A nanobody at this site on HslV, the peptidase subunit of the ATP-dependent protease HslVU from Cyanobacteriota, faces a surface of mixed chemistry. Acidic side chains lie beside hydrophobic ones, and loops expose polar groups that are costly to bury without a hydrogen-bonding partner.

The target sequence is: MTVIAASKTSSAIIFAADTQVTDRLYSKTTSSDIIHSKLFQQNGMIIGSTGDCYEGTLMELFSRNHQPIDTDRLSVIDFLVEFREWIRKKEGGYTPKNGFLIAFSGKLFRVYGGLDVYEVNEFEAIGSGQDFAKAALLLGHTPKEAVEVACKLSIFCSEPITEMSVEL

The starting nanobody is: EVQLAESGGGLVEPGGSLRLSCAASGRTFSLLSFGWGRQAPGKQRELVATIRSNGNTLYVDSVKGRFTISRDNAKNTVYLQMNSLKPEDTAVYYCNAYDDNGRVIRLLSWGQGTQVTVSS

All structures and outcomes here are computed, from models assessed at the interface, and none is measured. Numbering runs sequentially along each chain rather than by an antibody scheme.

At the start, the binder's CDR3 runs along target residues Asn65 to Gln67 and reaches a helix bearing Asp78, Phe79 and Glu82. CDR2 meets target Ile69, Asp70, Phe104 and Ser105. Each trial modifies the baseline, the best design so far.

The first trial pairs Tyr98Trp with Ile105Thr in CDR3, and the variant is predicted to bind much more weakly. In the baseline, Tyr98 only grazes target Gln67, while Ile105 packs against it and forms a main-chain hydrogen bond with it. The variant has no reliable placement. Added bulk at 98 or lost hydrophobic surface at 105 could be responsible.

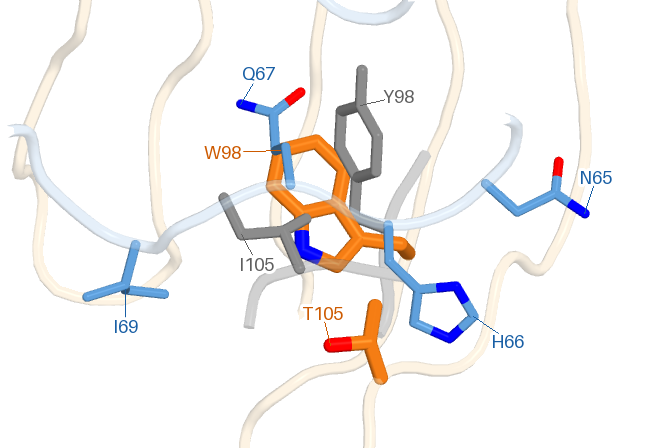
Tyr98Trp and Ile105Thr, laid onto the earlier pose near target Asn65, His66, Gln67 and Ile69, with old side chains gray, new ones orange and target residues blue. Dashes in these pictures mark polar contacts in a single prediction; the description keeps to bonds found in a majority of the models.

Arg103Ser, also in CDR3, is predicted to weaken binding. The arginine lies against target Asp78 and Glu82 and forms salt bridges with Glu82 and Glu85. Serine has neither the reach nor the charge for this acidic patch, a plausible explanation, although the variant's position is too uncertain to assign contacts.

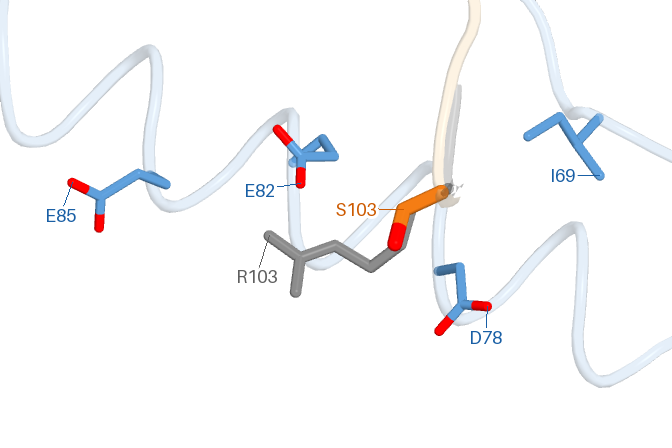
Arg103Ser with target Ile69, Asp78, Glu82 and Glu85.

The calculation favors Ser33Ala, in CDR1, which joins the baseline. Neither residue makes steady contact with the target, and elsewhere binder Arg103 loses its packing against target Glu82 while keeping that salt bridge. The contacts do not explain the gain.

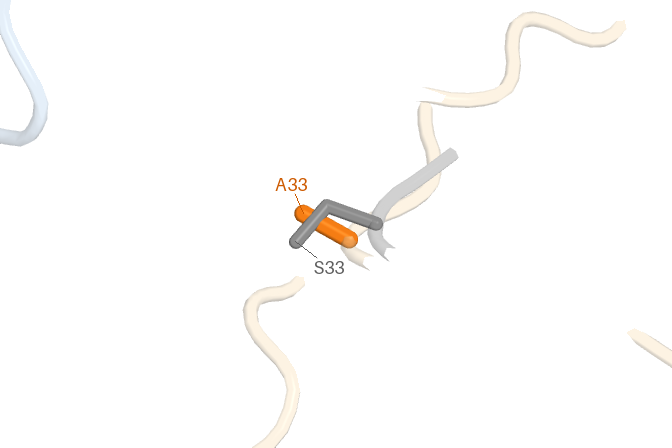
Ser33Ala, with no target residue close enough to be drawn.

Arg103Leu is expected to hurt binding. Leucine still rests on target Asp78 and adds packing on Glu82, but the salt bridge is gone. Nonpolar contact appears to be a poor replacement for a positive charge among these carboxylates.

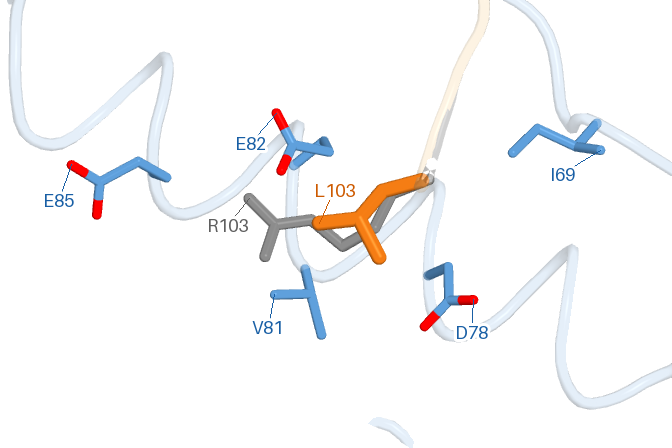
Arg103Leu with target Asp78, Val81, Glu82 and Glu85.

With Arg52Pro and Tyr59Lys together in CDR2, the nanobody is predicted to bind more weakly. Proline keeps the arginine's contact with target Ile69, but Lys59 loses the backbone hydrogen bond that linked Tyr59 to target Ser105. Binder Leu58 also leaves target Asp70, while Arg103 regains packing on Glu82. This suggests a loosened CDR2 edge, which either substitution might cause.

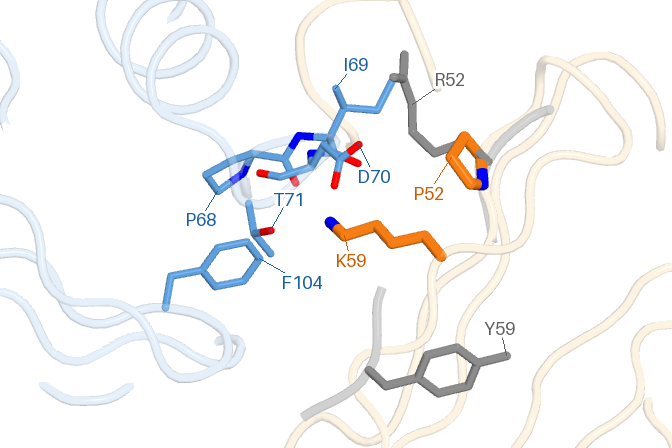
Arg52Pro and Tyr59Lys, with the old binder laid onto the new pose, near target Ile69, Asp70, Thr71 and Phe104.

The combination of Gly102Ser and Arg103Tyr in CDR3 is strongly disfavored by the calculation, which finds no dependable pose. Gly102 had only brushed target Ile69, but glycine permits backbone angles that serine may resist. Tyrosine, like serine and leucine before it at 103, cannot form the salt bridge to target Glu82. Both changes could contribute.

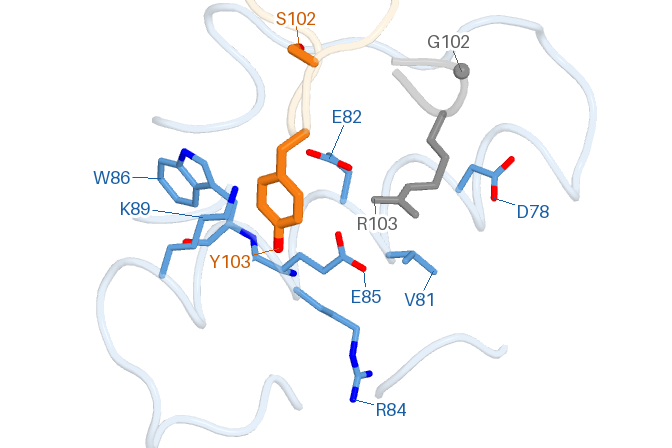
Gly102Ser and Arg103Tyr, laid onto the earlier pose, near target Asp78, Val81, Glu82 and Glu85.

Leu58Tyr, in CDR2, is predicted to be severely damaging. The baseline leucine nestles against target Asp70, Thr71 and Phe104, whereas the tyrosine variant cannot be placed with confidence. A longer, rigid ring may simply not fit that space.

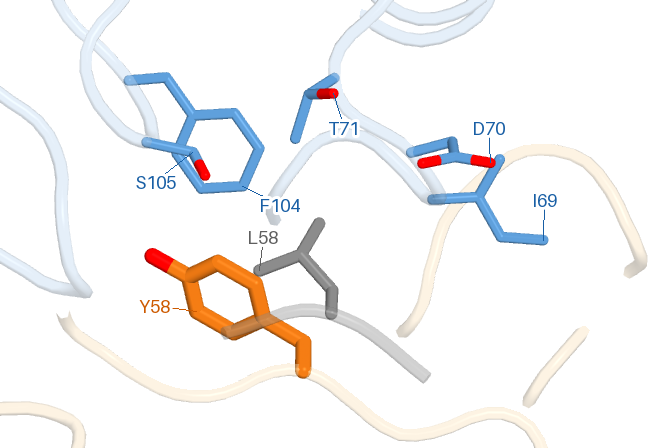
Leu58Tyr with target Ile69, Asp70, Thr71, Phe104 and Ser105.

Tyr59Leu in CDR2 with Arg106Tyr in CDR3 is predicted to weaken binding. Tyr106 keeps the arginine's packing on target His66 and extends to Asn65, but Leu59 makes only a glancing contact with target Ser105 and lacks the hydrogen bond. That bond disappears with both replacements of Tyr59, making it a reasonable suspect, though each came with a second substitution.

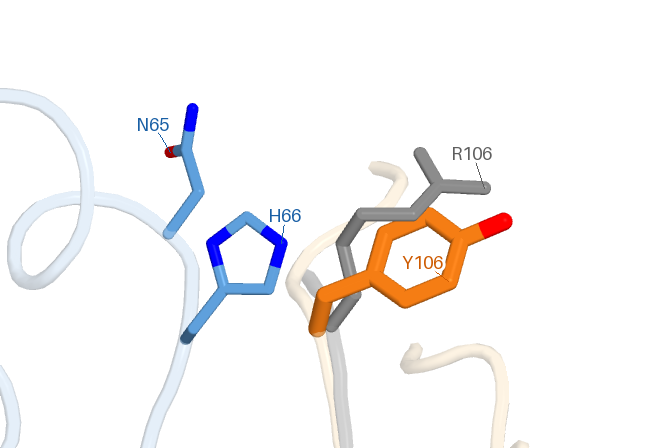
Arg106Tyr with target Asn65 and His66.

For Leu107Trp, in CDR3, the prediction is much weaker binding. Leu107 packs on target Asn65, and their main chains share a hydrogen bond. No trustworthy pose emerges with tryptophan, so it is only an inference that its broad double ring disturbs this pairing.

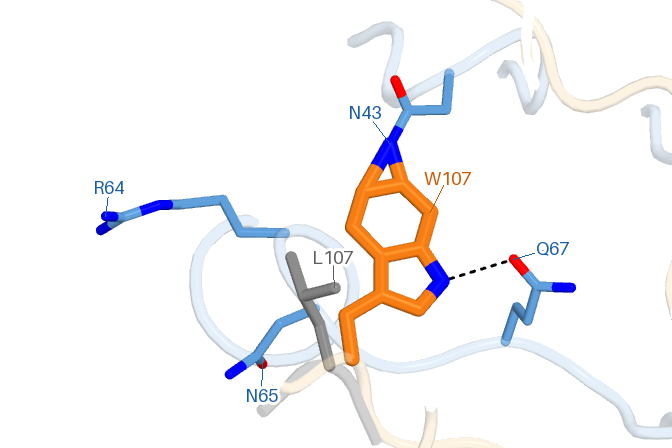
Leu107Trp with target Asn43, Arg64, Asn65 and Gln67.

Leu58Ala is expected to hurt badly, and it leaves the binding pose unresolved. A methyl group would give up most of leucine's contact with target Asp70, Thr71 and Phe104. Since tyrosine also fares poorly here, the position seems to need a hydrophobic side chain of about leucine's size and shape.

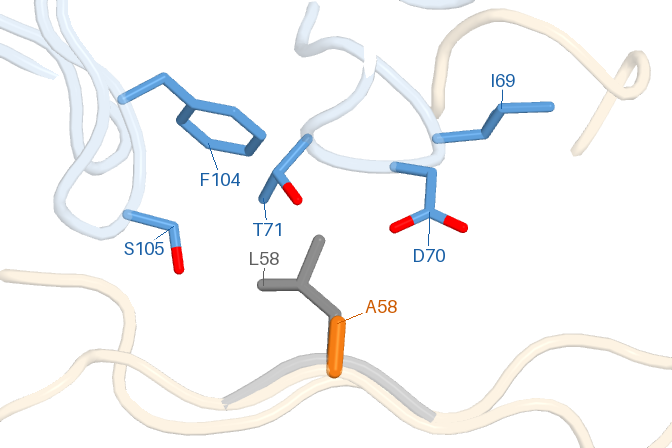
Leu58Ala, laid onto the earlier pose, near target Asp70, Thr71 and Phe104.

Combining Val104Ile and Leu107His in CDR3 is predicted to weaken binding sharply. Binder Val104 sits among target Gln67, Phe79 and Glu82, where an extra carbon might crowd the fit, and histidine puts a short polar ring where leucine lay against target Asn65. With no convincing model of this complex, neither explanation can be preferred.

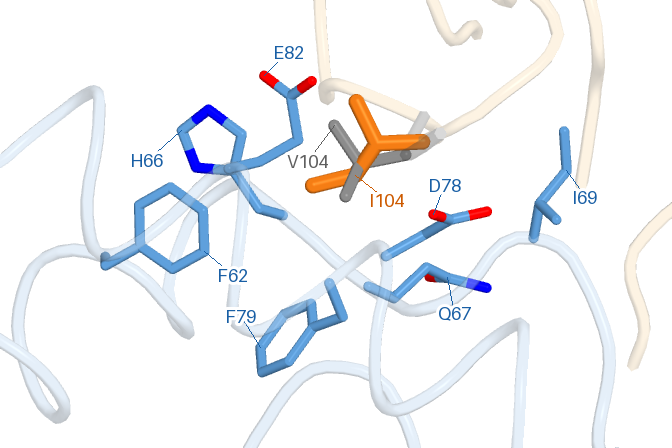
Val104Ile with target His66, Gln67, Ile69, Phe79 and Glu82.

Ser53Pro in CDR2 with Ile105Leu in CDR3 is predicted to be advantageous, and both are carried forward. Leu105 preserves the main-chain bond and packing with target Gln67 and now also reaches Ile69, while binder Leu58 loses contact with target Thr71. Moving the side-chain branch outward may let leucine meet the hydrophobic Ile69 more easily. Position 53 has no steady target contact before or after, but proline could stiffen its loop, so the credit remains shared.

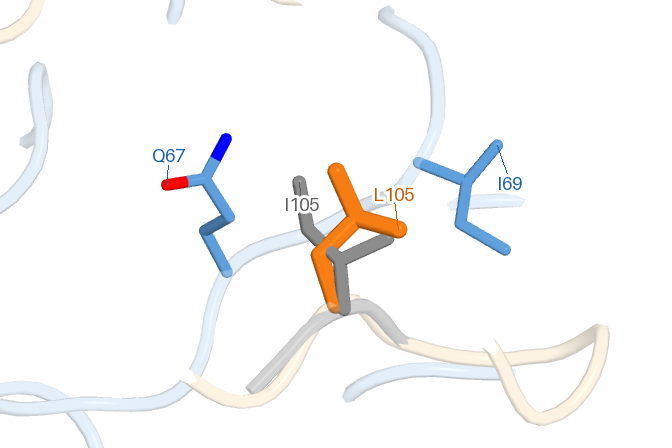
Ile105Leu with target Gln67 and Ile69.

The calculation heavily disfavors Arg52Glu in CDR2 together with Leu107Ser in CDR3, and the variant's placement is uncertain. Glutamate replaces the arginine lying on target Ile69 and brings negative charge toward an already acidic surface. Serine removes most of the side chain that covered target Asn65. Either could account for the decline.

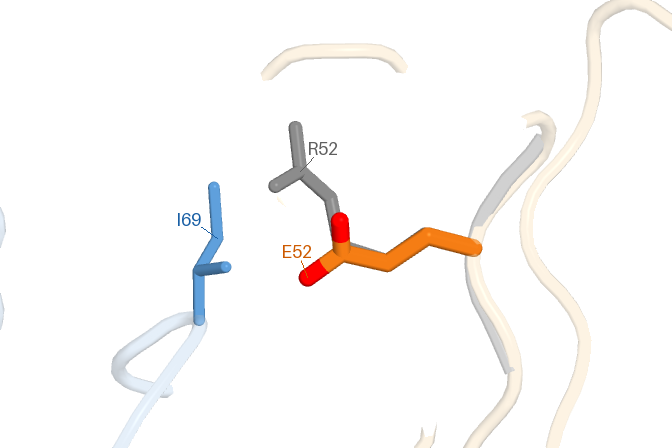
Arg52Glu, laid onto the earlier pose, beside target Ile69.

With Tyr98Lys and Leu107Tyr in CDR3, the nanobody is predicted to bind more tightly, and both enter the baseline. Tyr107 keeps the main-chain bond to target Asn65, packs on Asn43, Asn65 and Gln67, and adds a hydrogen bond to Gln67. Lys98 only skims Gln67, which Tyr98 had packed against in the preceding baseline. Binder Leu47 and Thr50 also engage Gln67, by packing and hydrogen bonding respectively, and Leu58 regains target Thr71.

A flat ring with a hydroxyl tip may suit these amide side chains in a way that tryptophan, histidine and serine do not. Removing the ring at 98 may also make room around Gln67, however, and those other residues were all tried with Tyr98 present. The benefit belongs to the pair.

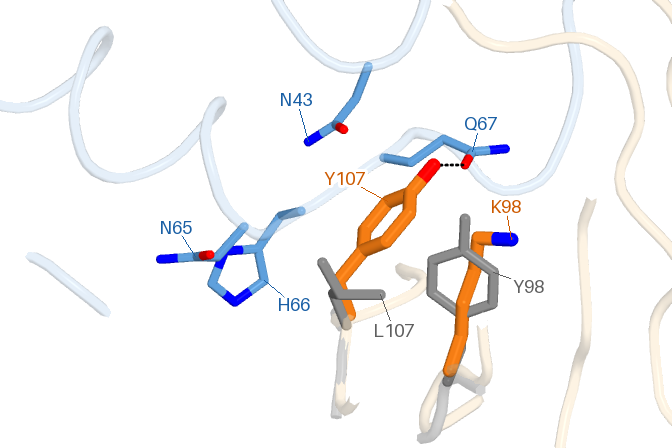
Tyr98Lys and Leu107Tyr with target Asn43, Asn65, His66 and Gln67.

Arg52Asn is predicted to weaken binding. The shorter asparagine has no steady contact with target Ile69, which arginine probably covers with its aliphatic stem. Binder Leu47 also loses packing on target Phe104, and Tyr107 on Gln67, while Arg103 gains contact with Val81. The lost Ile69 contact is a likely cause, though lost positive charge could matter too, as no replacement tried at 52 retains it.

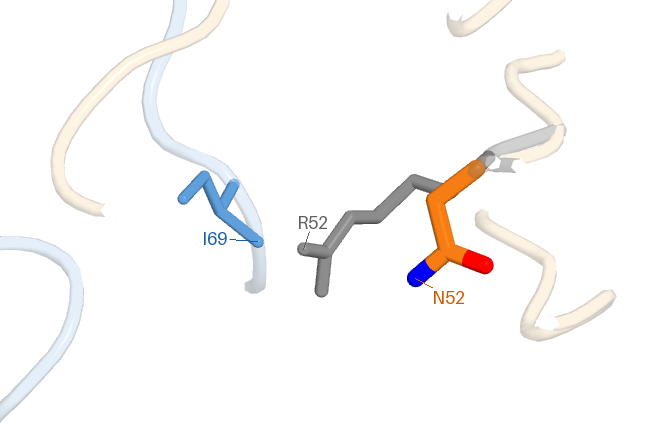
Arg52Asn beside target Ile69.

The best design overall carries Ser33Ala, Ser53Pro, Tyr98Lys, Ile105Leu and Leu107Tyr. It is predicted to bind much more tightly than the starting nanobody, with a confidently modelled interface.

Its sequence is: EVQLAESGGGLVEPGGSLRLSCAASGRTFSLLAFGWGRQAPGKQRELVATIRPNGNTLYVDSVKGRFTISRDNAKNTVYLQMNSLKPEDTAVYYCNAKDDNGRVLRYLSWGQGTQVTVSS

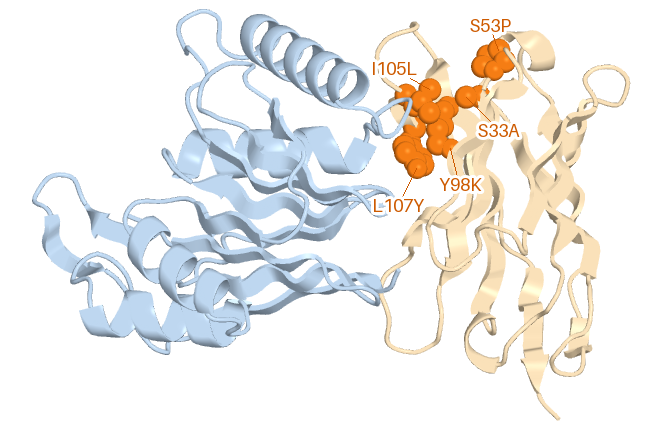
The final complex, with the target pale blue, the binder pale orange and side chains that differ from the start shown as orange spheres.

For this target, the predictions favor a CDR3 that pairs its main chain with target Gln67 and Asn65 through binder positions 105 and 107. The preferred design has leucine at 105, reaching target Ile69, and tyrosine at 107, accompanied by lysine at 98. Framework Leu47 and CDR2 Thr50 complete the contacts around target Gln67. Toward the acidic helix, the models favor arginine at 103 for its salt bridge to target Glu82, with Val104 resting on target Phe79.

In CDR2, the calculations prefer arginine at 52 over target Ile69, leucine at 58 against target Asp70, Thr71 and Phe104, and the Tyr59 link to target Ser105. Alanine at 33 and proline at 53 are retained without steady target contacts. The clearest changes to avoid, as predicted from single substitutions, are removing the charge at 103, shrinking or enlarging Leu58, shortening Arg52 to asparagine, and placing tryptophan at 107. Warnings against changing Gly102, Val104 or Tyr59 are less certain, because they rest on paired substitutions.